Q: A tyrosine on a loop of the target, the Sphingomonas plasmid stabilization protein ParE, lies against the first helix of an 83-residue minibinder.

The target reads: MRDWWSGSPARRRASALAPSTVPVVWARVALDDLVAIDAWLDEHVSPATALAMVTAIRRRADFLRDFPYGGRRHRRDTRVLRVLGTPYLIHYRLTAQRCEVLRVYHEREDWREDDAGLRPASARGDQAGLT

The starting binder reads: SEDMRELKSLGANAVEEGALGENSAIREFERVVREFLRRNGTGNDPAFMAIFEYLYERARSERAREVVRELYRRYEEIKREFE

What surrounds that tyrosine?

A: It is the target's Tyr69, which forms an aromatic patch with Phe63 and Phe67, bordered by Arg60, Arg73 and Arg79. All structures and outcomes here are computed, and none has been measured experimentally. Each mutant is compared with its parent, the best design so far.

Q: The binder's Ile51, in helix 3, rests against the target's Leu17. Would I51L strengthen the predicted grip?

A: No, predicted binding stays roughly where it was, and Ile51 remains. Leucine only grazes Leu17, but keeps the same hydrophobic bulk, which may be enough.

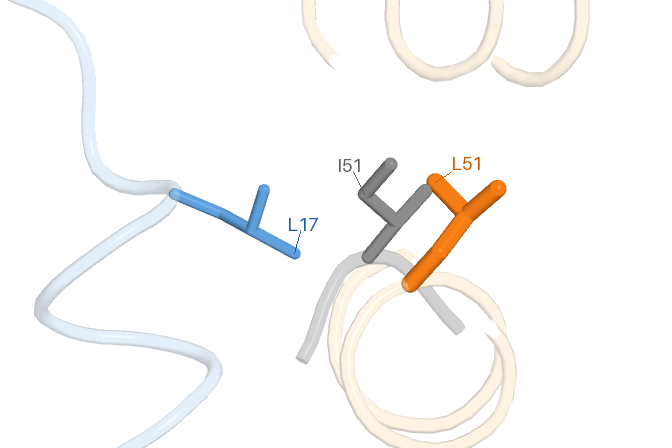
I51L beside the target's Leu17, with the old side chain gray, the new one orange and target residues blue. In every panel, a dashed line is a polar contact in that particular model; the text counts only contacts that most of the models share.

Q: The binder's Tyr54, also in helix 3, touches the target's Phe67. Does Y54F do anything to binding at all?

A: Yes, it greatly strengthens predicted binding, and this mutant becomes the parent. Phe54 touches both Phe67 and the target's Leu17. Without a hydroxyl to bury, the ring probably suits these nonpolar neighbors better.

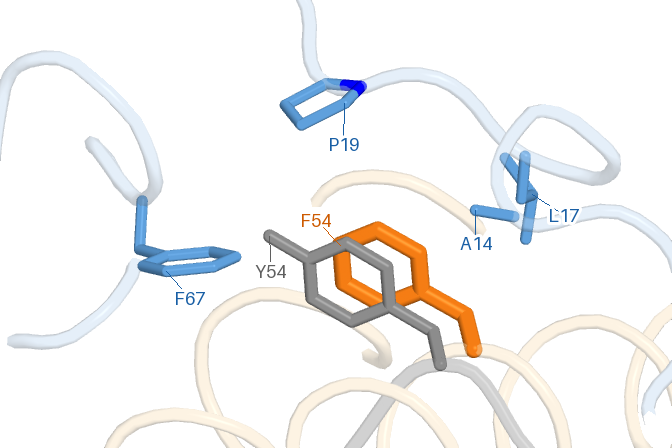
Y54F with the target's Ala14, Leu17, Pro19 and Phe67.

Q: In helix 1, the binder's Ser9 contacts the target's Phe67 and Tyr69 and hydrogen-bonds to the Tyr69 backbone. Does S9Q hurt binding?

A: Yes, predicted binding suffers badly, so serine stays. The mutant cannot be placed reliably on the target. Perhaps flexible glutamine fits poorly so close to the loop.

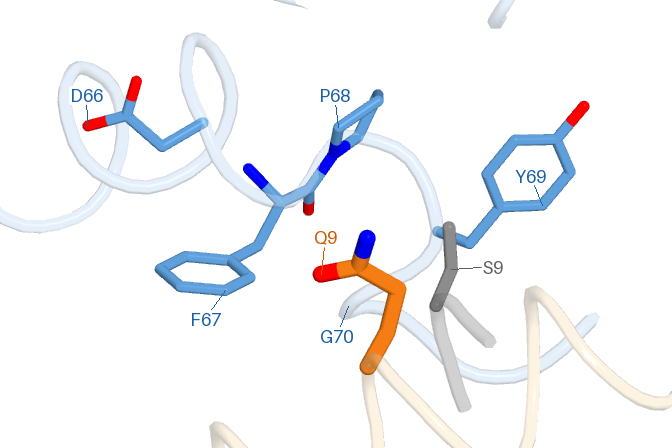
S9Q with the target's Asp66 through Gly70.

Q: Tell me whether S9H, replacing that same loop-contacting serine, affects binding.

A: It doesn't appear to in the predictions, and the parent is unchanged. Histidine keeps serine's contacts, including the backbone bond, and adds the target's Pro68. Elsewhere, the binder's Arg5 hydrogen-bonds to Tyr69, while its Leu10 and Tyr72 reach the target's Gly70 and Trp5, respectively. A larger residue evidently fits, though the extra contacts bring no clear gain.

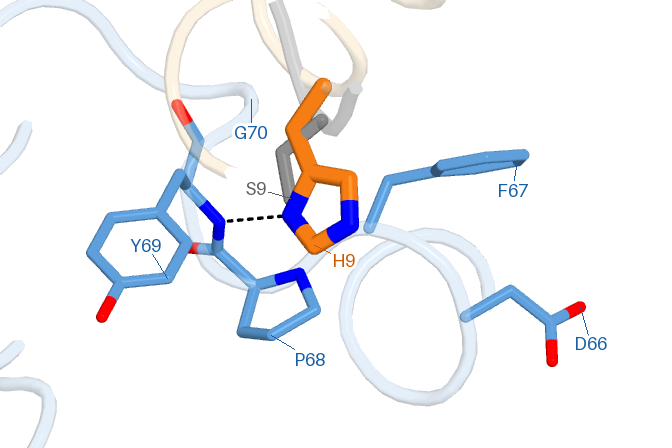
S9H with the target's Asp66 through Gly70.

Q: Would I51V, shortening the binder's isoleucine that touches the target's Leu17, strengthen the grip?

A: No, it weakens the modelled grip and is dropped. Valine makes no lasting contact with the target. One carbon smaller than isoleucine or leucine, it probably underfills the space.

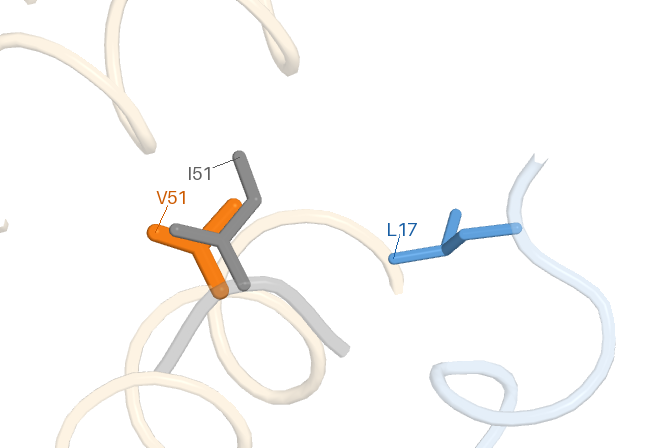
I51V beside the target's Leu17.

Q: Does S9M, replacing the binder's serine bonded to the target's Tyr69 backbone, do anything to binding?

A: Yes, it sharply weakens predicted binding, and serine stays. No dependable bound arrangement emerges. Methionine's side chain cannot donate a hydrogen bond, which may contribute, although glutamine shows that polarity alone is insufficient.

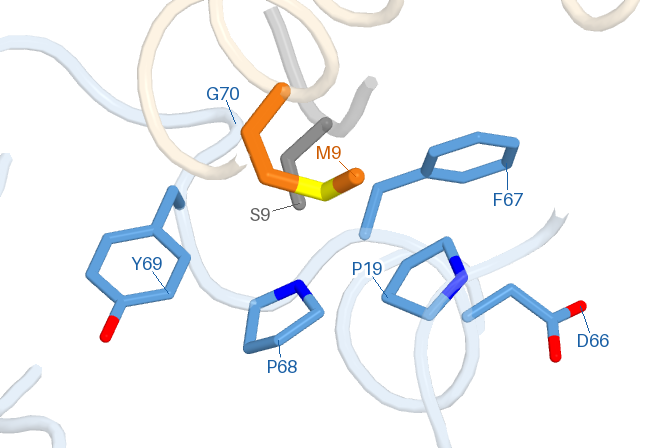
S9M with the target's Pro19 and Asp66 through Gly70.

Q: The binder's Glu17, in helix 1, forms a salt bridge with the target's Arg60 and touches its Leu84. Does E17D hurt binding?

A: Yes, it is predicted to hurt severely, so Glu17 stays. The mutant's placement is too uncertain to read contacts from. Aspartate keeps the charge, so its shorter reach or lower preference for helices may be responsible.

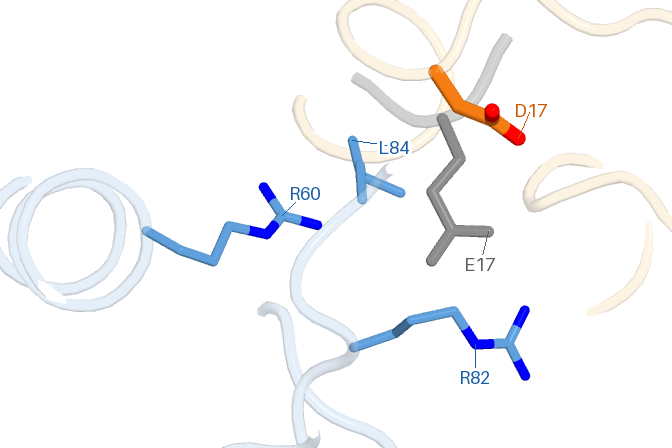
E17D with the target's Arg60, Arg82 and Leu84.

Q: The binder's Lys8, in helix 1, hydrogen-bonds to the target's Leu17 backbone and lies against its Phe67. Tell me whether K8Y affects binding.

A: It seems to: computed binding weakens, and lysine stays. Tyrosine still touches Phe67, but the hydrogen bond disappears, as does the contact between the binder's Phe54 and Phe67. The new ring may disturb that aromatic pairing.

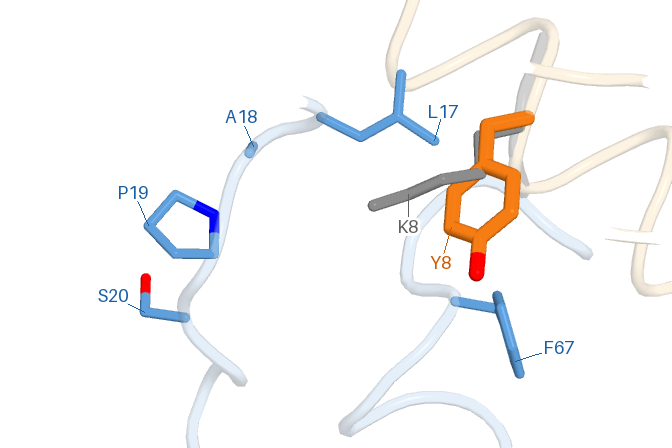
K8Y with the target's Leu17 through Ser20 and Phe67.

Q: The binder's Phe52, in helix 3, meets the target's Trp4. Would F52I strengthen the grip?

A: No, the predicted grip is far weaker, so Phe52 remains. Isoleucine still meets Trp4, and the binder's Leu10 gains the target's Gly70, so the contacts don't explain the loss. The ring might support the binder's own fold.

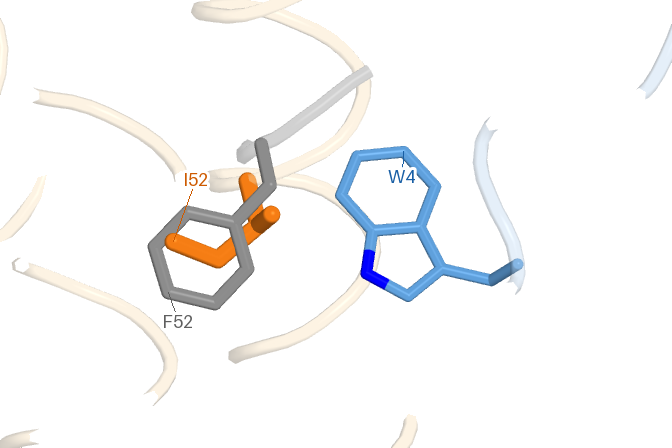
F52I beside the target's Trp4.

Q: The binder's Arg5, in helix 1, lies against the target's Tyr69. Does R5P do anything to binding?

A: Yes, it greatly weakens modelled binding and is discarded. Proline still touches Tyr69, but the binder's Glu17 loses its salt bridge to the target's Arg60. Lacking a backbone amide hydrogen, proline may distort the helix.

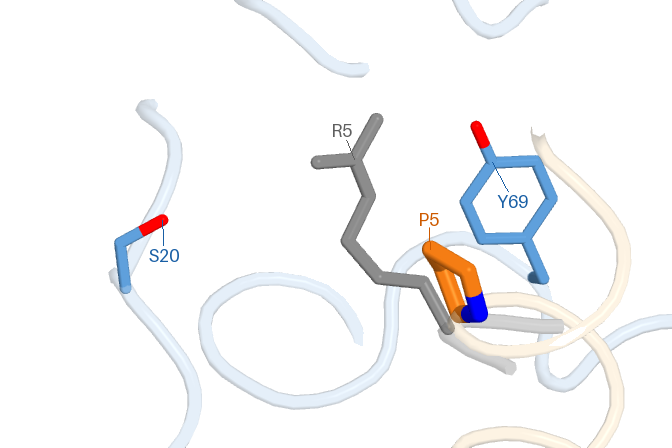
R5P with the target's Ser20 and Tyr69.

Q: The binder's Ala25, in helix 2, has no consistent contact with the target. Does A25G hurt binding?

A: No, it is predicted to help, and this mutant becomes the parent. Glycine makes no consistent contact either. However, the binder's Leu20 now meets the target's Leu84 and its Arg58 meets the target's Phe67, while its Glu17 loses the Arg60 bridge. The benefit looks indirect, perhaps from the helices settling differently.

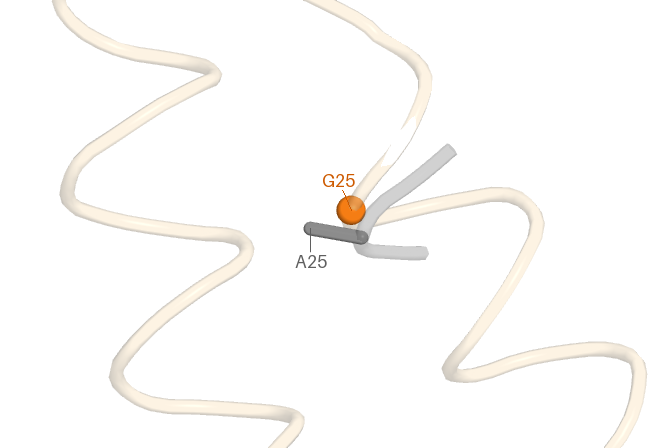
A25G, with no target residue close enough to be drawn.

Q: The binder's Asn23, also in helix 2, likewise lacks a steady partner on the target. Tell me whether N23E affects binding.

A: It doesn't appear to alter predicted binding, so Asn23 stays. Glutamate finds no steady partner either, probably leaving its charge in water.

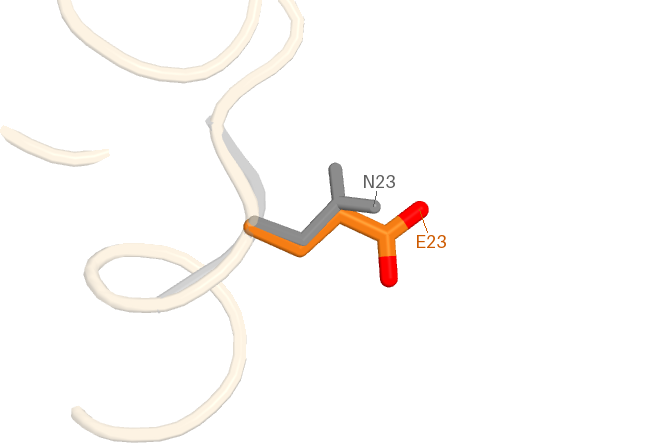
N23E, with no target residue near enough to show.

Q: In this parent, the binder's Ser9 still touches the target's Phe67 and Tyr69 and bonds to the Tyr69 backbone. Would S9H strengthen the grip here?

A: Yes, it strengthens predicted binding and is carried forward. His9 again keeps those contacts and adds Pro68. The binder's Glu57 gains a salt bridge to the target's Arg13, and its Glu6 and Val32 settle against the target's Arg79 and Arg73, respectively, though its Ala12 leaves Phe63. Since S9H is neutral without Gly25, its value apparently depends on that background.

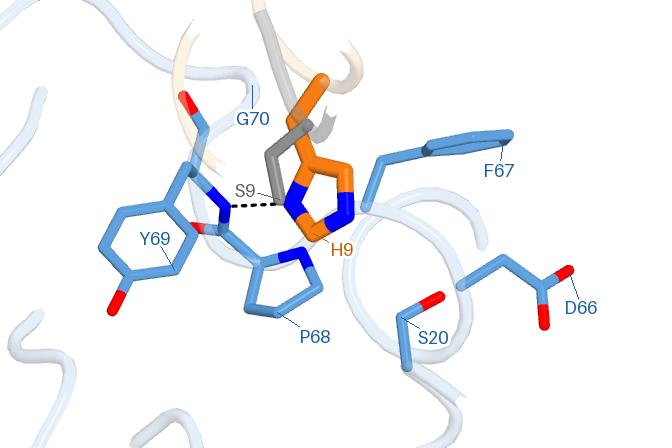
S9H with the target's Ser20 and Asp66 through Gly70.

Q: The binder's Glu16, in helix 1, now forms a salt bridge with the target's Arg60 and touches its Phe63. Does E16L do anything to binding?

A: Yes, computed binding becomes far weaker, so Glu16 stays. Leucine keeps the Phe63 contact but cannot pair with Arg60, a likely cause. The binder's Glu57 and Arg58 also lose their target partners, Arg13 and Phe67.

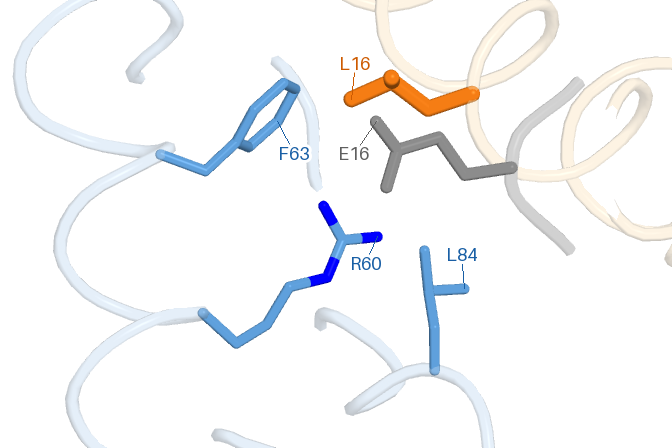
E16L with the target's Arg60, Phe63 and Leu84.

Q: The binder's His9 sits against the target's Phe67, Pro68 and Tyr69, holding the backbone hydrogen bond. Does H9M hurt binding?

A: Yes, predicted binding falls steeply, and histidine stays. As with S9M, no trustworthy arrangement emerges, suggesting that a flexible nonpolar chain cannot replace a well-placed hydrogen bond here.

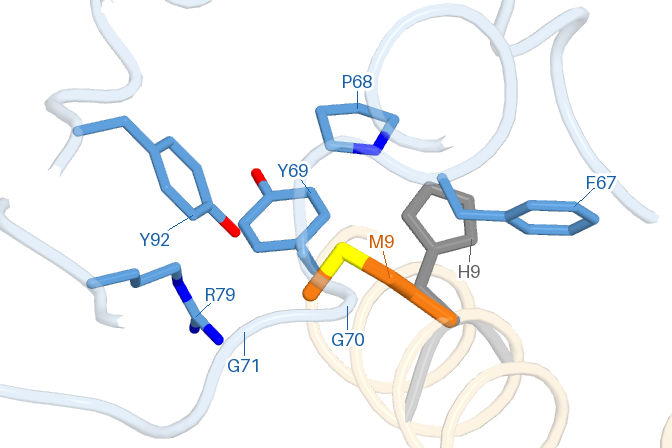
H9M laid onto the parent's pose, with the target's Phe67 through Gly71, Arg79 and Tyr92.

Q: Glu22, in a binder loop, makes no lasting target contact. Tell me whether E22D affects binding.

A: It doesn't appear to in the predictions, so Glu22 remains. Aspartate forms a salt bridge with the target's Arg82, and the binder's Tyr72 meets the target's Trp5. Meanwhile, the binder's Glu17 leaves Leu84, and its Glu57 trades the Arg13 bridge for contact with the target's Arg12. Gains and losses may cancel.

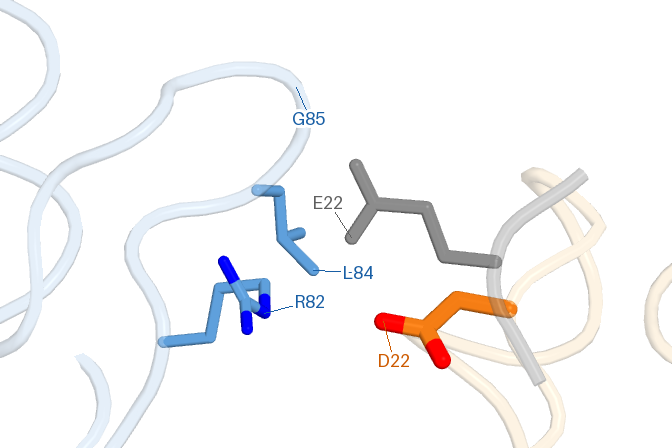
E22D with the target's Arg82, Leu84 and Gly85.

Q: Would H9I, replacing the binder's histidine against the target's Phe67, Pro68 and Tyr69, strengthen the grip?

A: No, the modelled grip is much weaker, and His9 stays. The bound position is again uncertain. Isoleucine's side chain cannot hydrogen-bond, and its branching may crowd the loop.

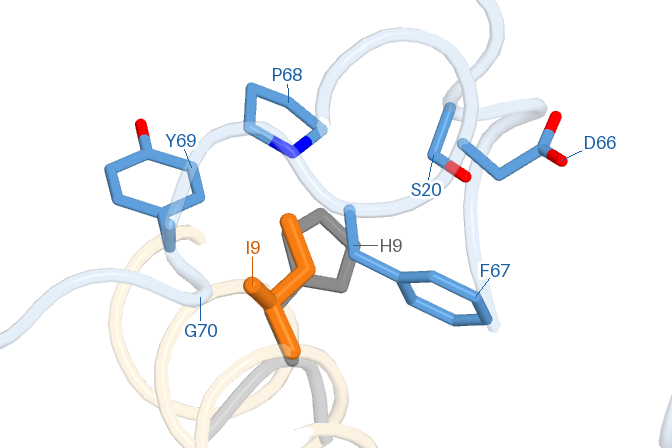
H9I laid onto the parent's pose, with the target's Ser20 and Asp66 through Gly70.

Q: The binder's Glu53, in helix 3, just brushes the target's Pro9 and Arg13. Does E53R do anything to binding?

A: Not really, it is predicted to be neutral and is not kept. Arginine skims the target's Trp4, the binder's Arg69 gains Trp5, and its Glu57 loses the Arg13 bridge. Position 53 seems too peripheral for its charge to matter much.

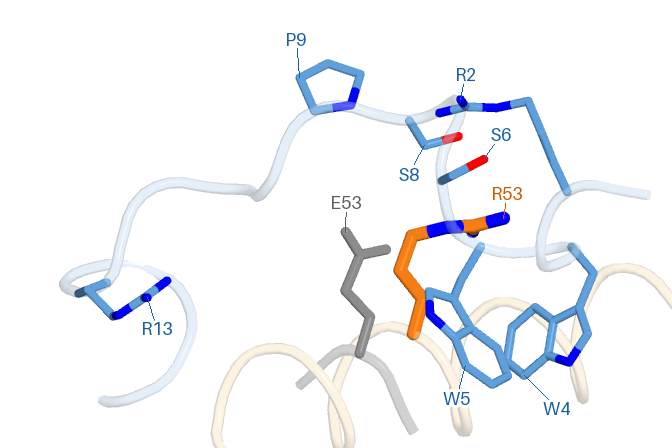
E53R with target residues including Trp4, Trp5, Pro9 and Arg13.

Q: Which design comes out best?

A: The one carrying Y54F+A25G+S9H, predicted to bind far better than the start, with a confidently modelled interface.

Its sequence is: SEDMRELKHLGANAVEEGALGENSGIREFERVVREFLRRNGTGNDPAFMAIFEFLYERARSERAREVVRELYRRYEEIKREFE

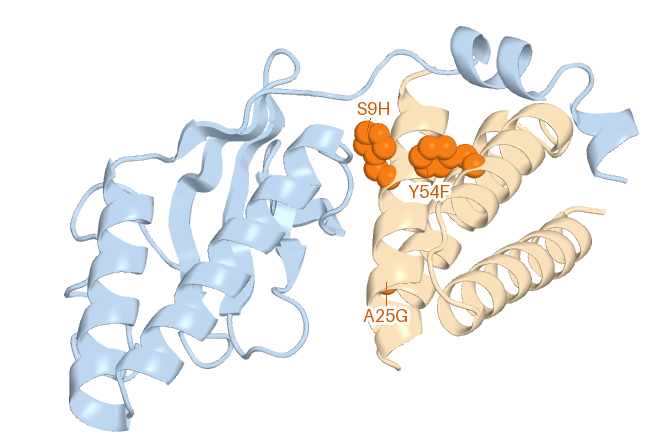
The whole final complex, with the target pale blue, the binder pale orange and the changes Y54F+A25G+S9H as orange spheres.

Q: What does this target want from a binder?

A: The predictions favor helix 1 lying across the target's aromatic patch, with binder position 9 hydrogen-bonded to the Tyr69 backbone. Serine serves there and histidine does better alongside Gly25, whereas glutamine, methionine and isoleucine fare badly. Beside the target's Phe67 and Leu17, they favor phenylalanine at binder position 54 and lysine at 8.

Around the patch, the modelled binder meets arginines with acids: its Glu16 pairs with the target's Arg60, Glu6 with Arg73 and Arg79, Glu35 with Arg73, and Glu57 with Arg13. Only Glu16 among these is probed directly, and leucine is a poor substitute. The predictions also argue against shortening the binder's Glu17 or Ile51, putting proline at 5, or trading Phe52 for isoleucine.